Biochemist: The target is a putative transcriptional regulator from Staphylococcus: MRFTDMAVVFDKAQSILNNNHAITESYIPSALEREKFASTFIGNAISMPHGNPKEVLKSHVIVFKHEQGLLWKQNKVKLVFFLAITEADIPIMKKIIHNIADLTENDVDQYLLLDEQVLQKKIMTLIRE

The starting nanobody, numbered sequentially, is: EVQLVESGGGLVQAGGSLRLSCAASGFTVSSNIMTWYRQAPGKEREWVAAISSSGNTAYADSVKGRFTISRDNSKNTVYLQMNSLKPEDTAVYYCNVKLWDSSGEEHDYWGQGTQVTVSS

Folding the sequences together gives this model.
């Protein structure tokens, strides 16, 4: 039983963001609270967890891939876009969210096949567009 | 003032159809991601379907092929066409939008919900 699959993603994101001095202690709790009543699952096996921008010191986007899918509450997720975006970068976050929401199932399947360097370039295009 | 009002629920026999509406005010439907959720008694609220600002749609596996989300931008309204209804579709259906205020804080807005009851 994998009732904690989402928790593993949040733990890994916390470690990465702390190692980069990117967040306060309150960021991950704020992201978990947001997930509680209106999950950041957007369909097509994608979720995009994010928390309170006031708790972000440096903007980061972390992408987790899971080919078999992980349990995200009641949904299977294959791509997680973990967002930590500062208040100053909120206009960019809105754009990122809209661009991620336009990814189709076919796009997700393609992203899963990409190696890390190609995927990073694809993500940077989503951020910039 | 942001407001979402669901309508179109009712009692229907299994195999039947219903069309739900979510009338929105205080924001523009076509500029946002609009989502339908449902909640059966004693269960957590469940994601059902979403339509992006560009019109891209997504569905939960349990409803794919049976439900269709759409919108009418001139009426600022989102729809959920539900076909081939099953008793397990019985729930209160809510529409949802996430909006950002001027300070950059994200808020969820929900309607009051509309009851769908599917009898066997």
């Amino acid at each position: 039983m994998r009732f904690t699959d989402m928790a593993v993603v949040f733990d890994k994101a916390q470690s990465i963001l702390n190692n980069n001095h990117a967040i306060t202690e309150s960021y991950i709790p704020s992201a978990l609270e947001r997930e509680k009543f209106a999950s950041t699952f957007i369909g097509n096996a994608i979720s995009m967890p994010h928390g309170n921008p006031k708790e972000v010191l440096k903007s980061h986007v972390i992408v987790f891939k899971h080919e078999q899918g992980l349990l995200w509450k009641q949904n299977k997720v294959k791509l997680v876009f973990f967002l930590a975006i500062t208040e100053a970068d909120i206009p960019i976050m809105k754009k990122i969210i809209h661009n991620i929401a336009d990814l189709t199932e076919n796009d997700v399947d393609q992203y899963l096949l990409l190696d890390e360097q190609v995927l990073q370039k694809k993500i940077m295009t989503l951020i910039r567009e | 003032e942001v407001q979402l009002v669901e309508s179109g629920g009712g009692l229907v026999q299994a195999g039947g159809s219903l069309r739900l509406s979510c009338a929105a005010s205080g924001f523009t439907v076509s500029s946002n991601i609009m989502t339908w959720y449902r909640q059966a008694p004693g269960k957590e609220r469940e994601w059902v379907a979403a339509i992006s600002s560009s019109g891209n749609t997504a569905y939960a596996d349990s409803v794919k092929g049976r439900f269709t989300i759409s919108r009418d931008n001139s009426k600022n309204t989102v729809y959920l066409q539900m076909n081939s209804l099953k008793p397990e579709d019985t729930a209160v259906y809510y529409c949802n939008v996430k909006l950002w205020d001027s300070s950059g804080e994200e808020h969820d807005y929900w309607g009051q919900g509309t009851q769908v009851t599917v009898s066997s």

Structural biologist: Every structure and every effect on binding here is a computational prediction, not a measurement.

Biochemist: What comes of Gly104 to Ser in the binder's CDR3? The glycine only grazes target Ile90.

Structural biologist: Predicted affinity increases, making this candidate the incumbent. Serine only brushes target Pro53, Glu87 and Ile90, but binder Trp100 gains packing against target His50 and Pro53, and binder Ser53 hydrogen-bonds to target His98. Replacing a flexible glycine may steady the loop.

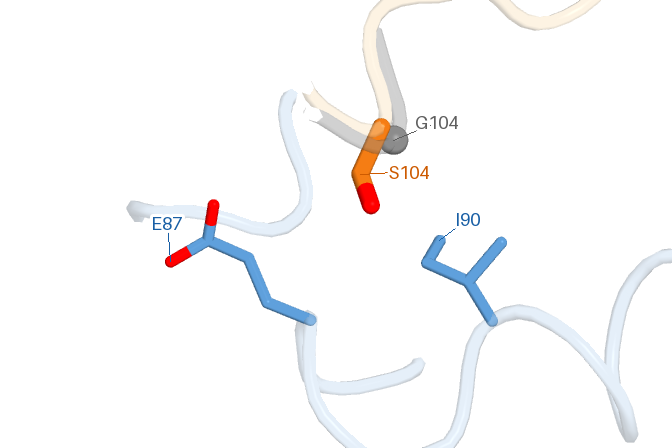
Gly104 to Ser near target Glu87 and Ile90, with the old side chain gray, the new orange and target residues blue. Throughout, dashed lines are the polar contacts of just the one model drawn; some don't hold up in repeat predictions, and the text doesn't count them.

Biochemist: And binder Trp100 to Tyr? That CDR3 tryptophan lies against target His50, Pro53, Ile90, Met93 and Lys94.

Structural biologist: It underperforms badly in silico. Tyrosine keeps the last three but loses His50 and Pro53. The smaller ring probably covers this largely nonpolar patch less well.

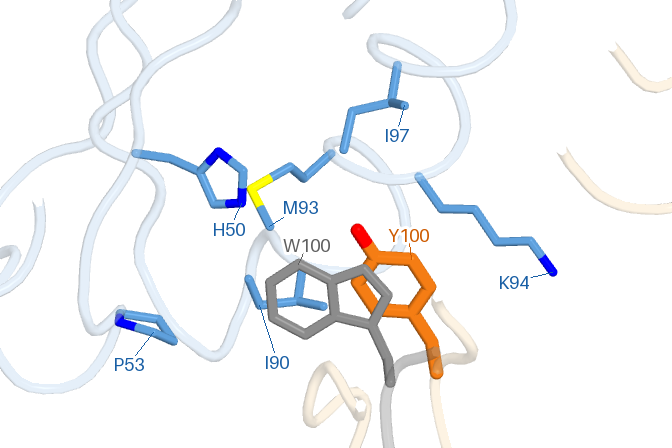
Trp100 to Tyr among target His50, Pro53, Ile90, Met93, Lys94 and Ile97.

Biochemist: Binder Asp108, in CDR3, forms a salt bridge with target Arg34. What about Asp108 to Val?

Structural biologist: Predicted affinity holds steady, and the incumbent stays. Valine barely reaches target Arg34 and Ala38, so that salt bridge seems dispensable.

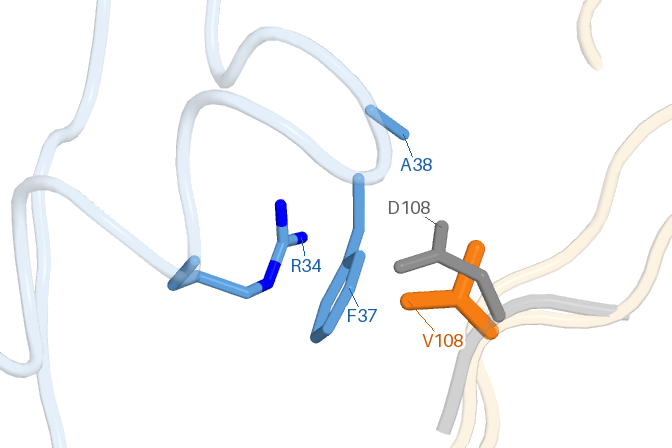
Asp108 to Val beside target Arg34, Phe37 and Ala38.

Biochemist: In CDR2, binder Ser54 hydrogen-bonds to target Asp102. How does Ser54 to Trp fare?

Structural biologist: It is expected to reduce affinity sharply. Tryptophan keeps a hydrogen bond to Asp102 and packs against it, so the contacts don't explain the loss. Bulk may be awkward in this turn.

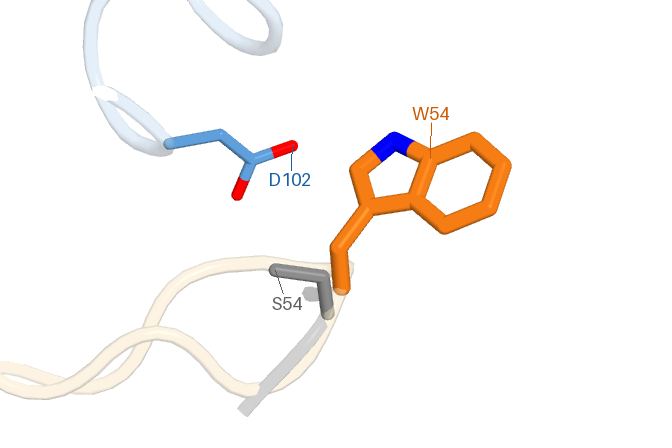
Ser54 to Trp beside target Asp102.

Biochemist: Now binder Ile33 to Lys with Ser104 to Gly. The CDR1 isoleucine rests on target Ala101; the serine skims target Pro53, Glu87 and Ile90.

Structural biologist: Predicted affinity plunges, and no reliable binding arrangement emerges. Glycine was tolerated at the start, so I suspect the charge placed against a nonpolar surface, though lysine isn't tested alone.

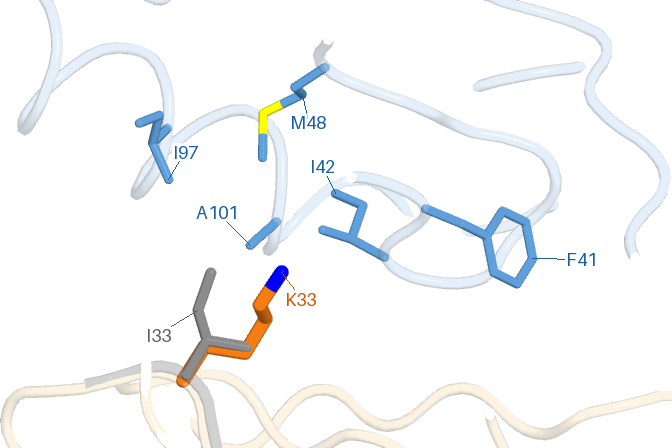
Ile33 to Lys, overlaid on the earlier pose, near target Phe41, Ile42, Met48, Ile97 and Ala101.

Biochemist: What about binder Ser54 to Gly with Asp108 to Val, altering the hydrogen bond to target Asp102 and the salt bridge to target Arg34?

Structural biologist: The pair outperforms in silico, and both mutations carry forward. Gly54 bonds to Asp102 through its backbone, while Val108 packs against target Phe37 and Ala38. Valine alone was neutral, which points to glycine easing the turn, or to the combination.

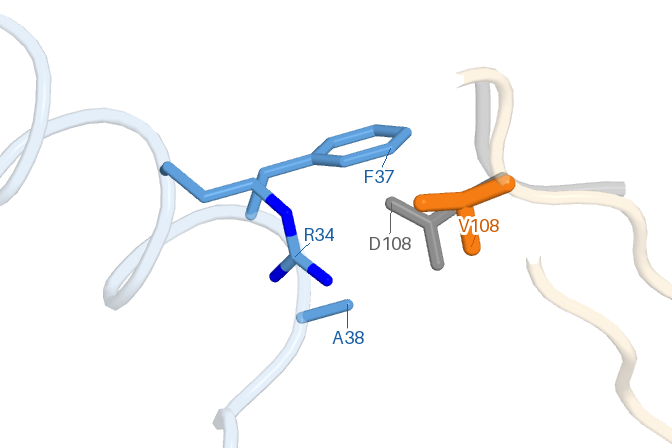
Asp108 to Val near target Arg34, Phe37 and Ala38.

Biochemist: Binder Ser53, in CDR2, hydrogen-bonds to target His98. What does Ser53 to Arg do?

Structural biologist: Little changes in predicted affinity, so serine stays. Arginine packs against His98 instead, apparently an even trade.

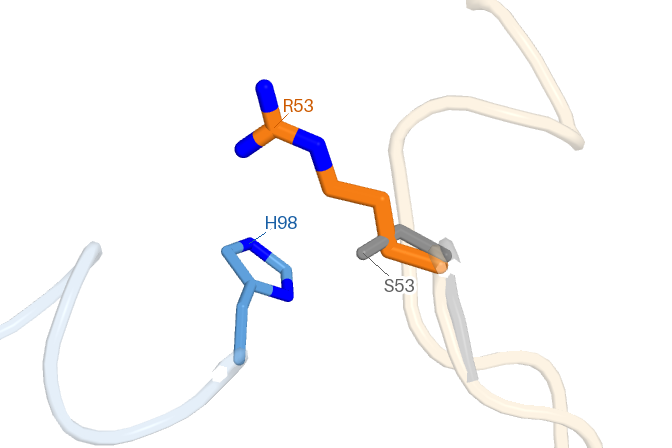
Ser53 to Arg beside target His98.

Biochemist: And binder Val108 to Glu, where valine sits against target Phe37 and Ala38?

Structural biologist: That underperforms by a wide margin in silico. Glutamate keeps only Phe37, and binder Glu106 loses its packing on target Arg34. Aspartate was tolerated here, so charge alone is an unlikely cause; the longer acid may disturb its neighbor.

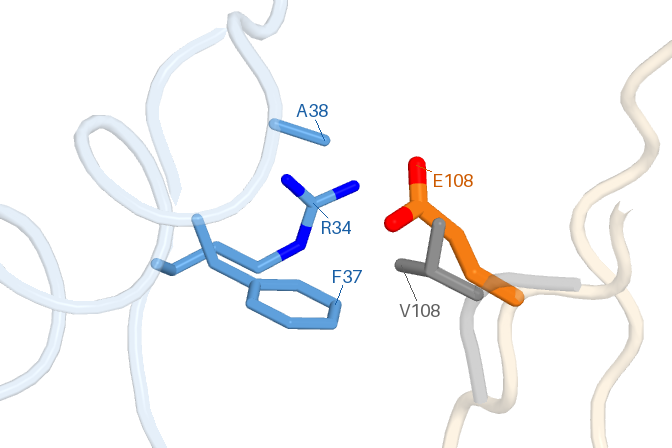
Val108 to Glu near target Arg34, Phe37 and Ala38.

Biochemist: Take binder Asn56 to Ser with Trp100 to Tyr. The CDR2 asparagine hydrogen-bonds to the backbone of target Ala101 and Leu103 and packs on Asp102 and Thr104. The tryptophan covers the patch around target Met93.

Structural biologist: Predicted affinity decreases steeply. The nanobody docks differently, with Tyr100 on target His66, Glu67 and Gln68, and Ser56 grazing target Gln110 and Leu113. Two anchors are probably weakened at once, though tyrosine was already costly alone.

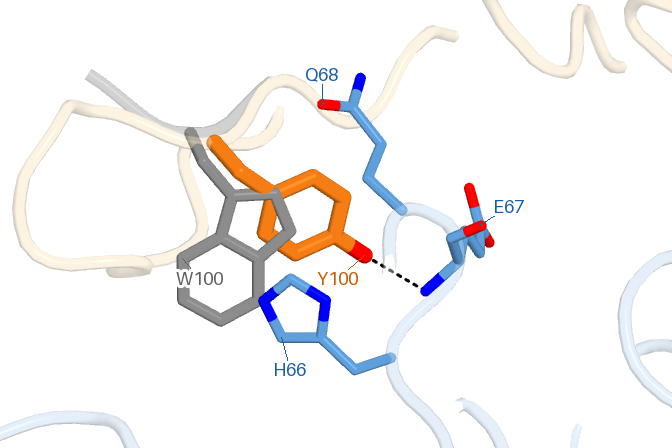
Trp100 to Tyr, with the old binder overlaid on the new pose, near target His66, Glu67 and Gln68.

Biochemist: Binder Lys98, in CDR3, sits close to target Arg34. What about Lys98 to Phe?

Structural biologist: This is expected to enhance affinity and becomes the incumbent. Phenylalanine packs against target Ile97, as binder Trp100 now does while leaving target His50. Binder Val108 gains packing on Arg34. The likely benefit is exchanging repulsion between positive charges for hydrophobic contact.

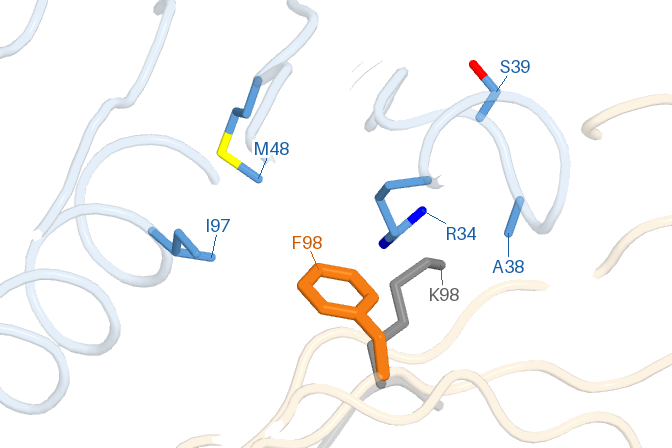
Lys98 to Phe among target Arg34, Ala38, Ser39, Met48 and Ile97.

Biochemist: And binder Glu106 to Asn? That CDR3 glutamate packs against target Arg34 and His50, with a salt bridge to the first and a hydrogen bond to the second.

Structural biologist: Predicted affinity falls a long way. Asparagine loses both partners and rests on target Phe37. It presumably lacks the charge and reach to hold them.

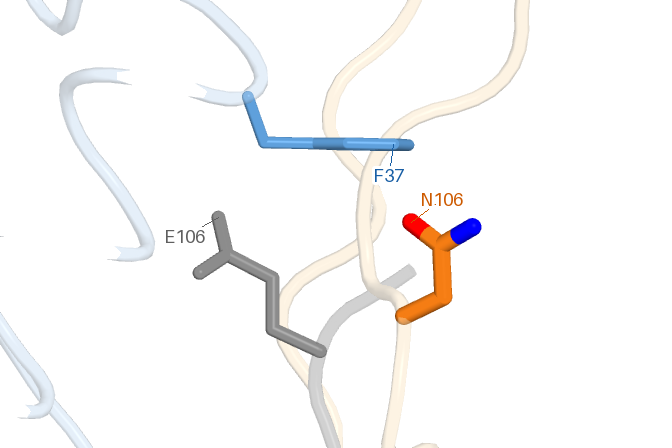
Glu106 to Asn near target Phe37, with the old binder overlaid on the new pose.

Biochemist: Next come binder Ala58 to Gly and Phe98 to Tyr. The CDR2 alanine touches target Gly43, and the phenylalanine target Ile97.

Structural biologist: Together they underperform in silico. Both contacts go, leaving Gly58 grazing target Asn44 and Tyr98 grazing target Arg34. The missing methyl or the added hydroxyl could be responsible.

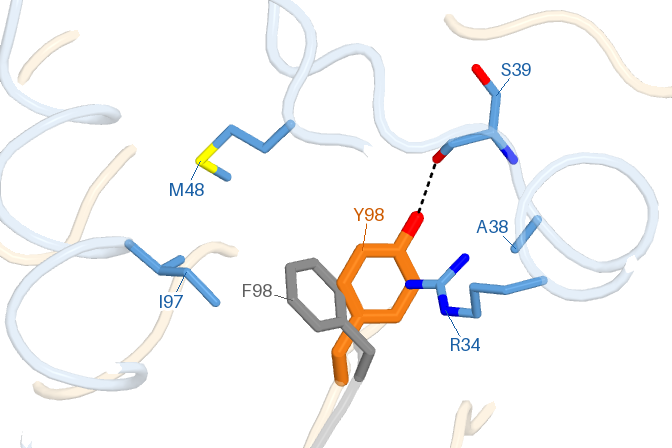
Phe98 to Tyr among target Arg34, Ala38, Ser39, Met48 and Ile97.

Biochemist: Binder Ser53 now only brushes target His98. What of Ser53 to Gly?

Structural biologist: It ties with the incumbent in silico and isn't kept. Glycine skims target His98 and Asp102, suggesting this side chain contributes little.

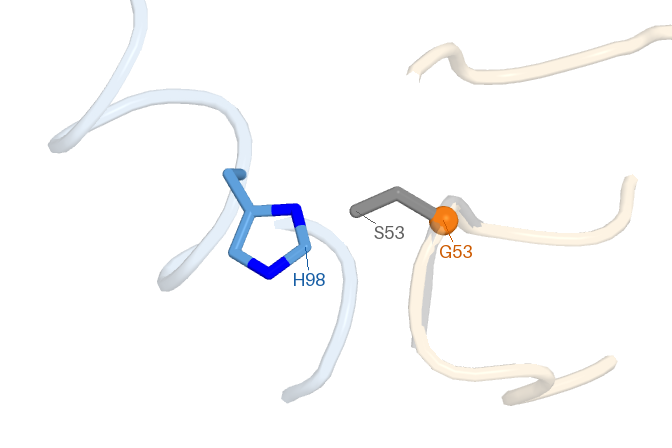
Ser53 to Gly beside target His98.

Biochemist: How about binder Ser31 to Leu with Asn96 to Leu? The CDR1 serine's backbone hydrogen-bonds to target His98, and the CDR3 asparagine grazes target Ala38.

Structural biologist: Predicted affinity is about the same, so neither stays. The hydrogen bond goes, and each leucine barely meets its target neighbor. Hydrophobicity seems to add little without a surface to bury.

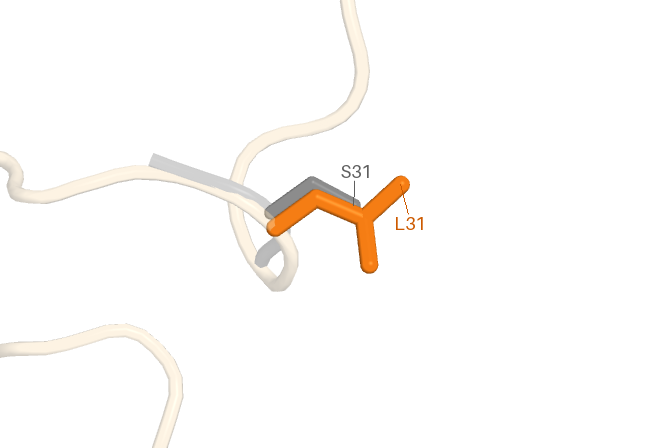
Ser31 to Leu, with no target residue close enough to draw.

Biochemist: Consider binder Phe98 to Lys with Trp100 to Asp. Both rings contact target Ile97, and the tryptophan also covers Ile90, Met93 and Lys94.

Structural biologist: They are expected to reduce affinity drastically, and the binder finds no dependable placement. Lysine was tolerated earlier, so a small acid on the hydrophobic patch is the likelier cause, though it isn't isolated.

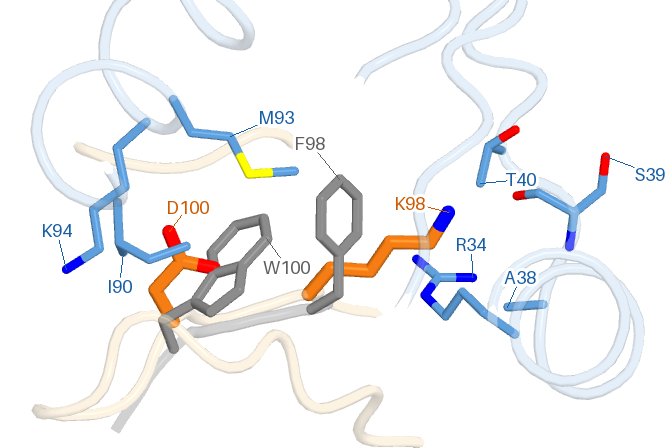
Phe98 to Lys and Trp100 to Asp, overlaid on the earlier pose, near target Arg34, Ala38, Ile90, Met93 and Lys94.

Biochemist: And binder Asn32 to Leu in CDR1, where asparagine scarcely touches target His98?

Structural biologist: Predicted affinity is essentially unchanged, and the incumbent stands. Leucine is equally peripheral, which probably explains it.

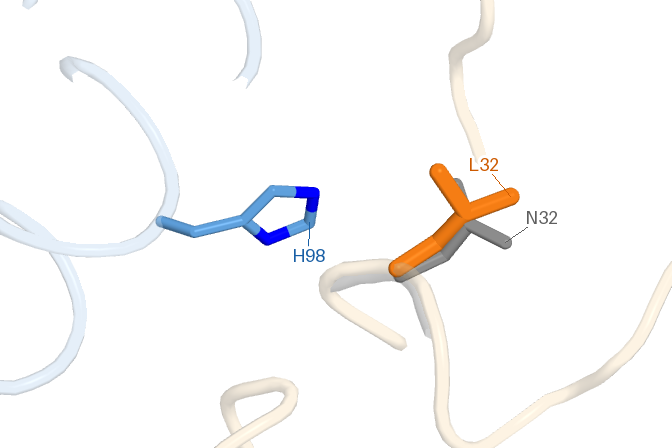
Asn32 to Leu near target His98.

Biochemist: What about binder Phe98 to Leu with Val108 to Ser? They currently pack against target Ile97 and Arg34, respectively.

Structural biologist: Predicted affinity decreases. Leu98 only grazes target Arg34 and Ala38, Ser108 lies on target Phe37, and binder Trp100 also loses Ile97. The nonpolar cluster seems to loosen, but the mutations' shares can't be separated.

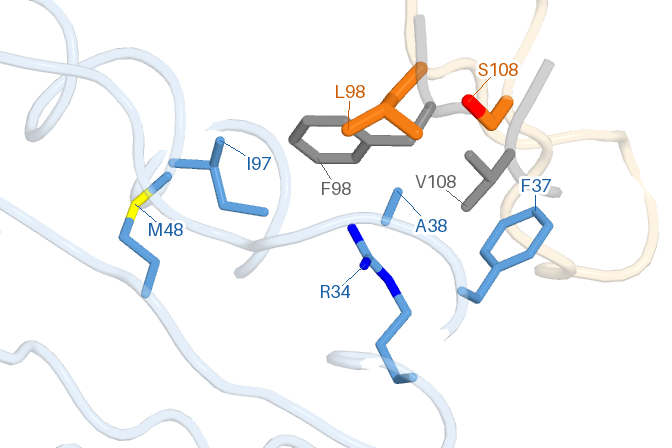
Phe98 to Leu and Val108 to Ser near target Arg34, Phe37, Ala38, Met48 and Ile97.

Biochemist: Which design comes out best overall?

Structural biologist: The one carrying Ser54 to Gly, Lys98 to Phe, Gly104 to Ser and Asp108 to Val. It far outperforms the start in silico, with a confidently predicted interface: EVQLVESGGGLVQAGGSLRLSCAASGFTVSSNIMTWYRQAPGKEREWVAAISSGGNTAYADSVKGRFTISRDNSKNTVYLQMNSLKPEDTAVYYCNVFLWDSSSEEHVYWGQGTQVTVSS

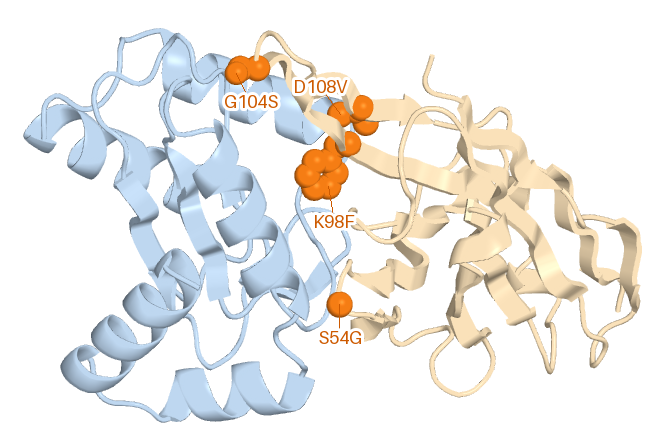
The final complex, target pale blue and binder pale orange, with side chains that differ from the start as orange spheres.

Biochemist: So what does this target want from a binder?

Structural biologist: The predictions favor aromatic packing on the target helix bearing Ile90, Met93, Lys94 and Ile97, supplied by binder Trp100 and Phe98. They also favor binder Glu106 reaching target Arg34 and His50, with a compact Val108 and Ser104 nearby.

Around target Ala101 and Asp102, they favor nonpolar Ile33, a small residue at 54 and hydrogen bonds from Ser52 and Asn56 on the binder. Its framework adds Trp47 against target Phe41 to Gly43 and Lys64 paired with target Glu105, though neither is varied here. Binder positions 31, 32, 53 and 96 look tolerant.

On the binder, the predictions argue against shrinking Trp100, neutralizing Glu106, bulk at 54, glutamate at 108, lysine at 98 and, less certainly, charge at 33.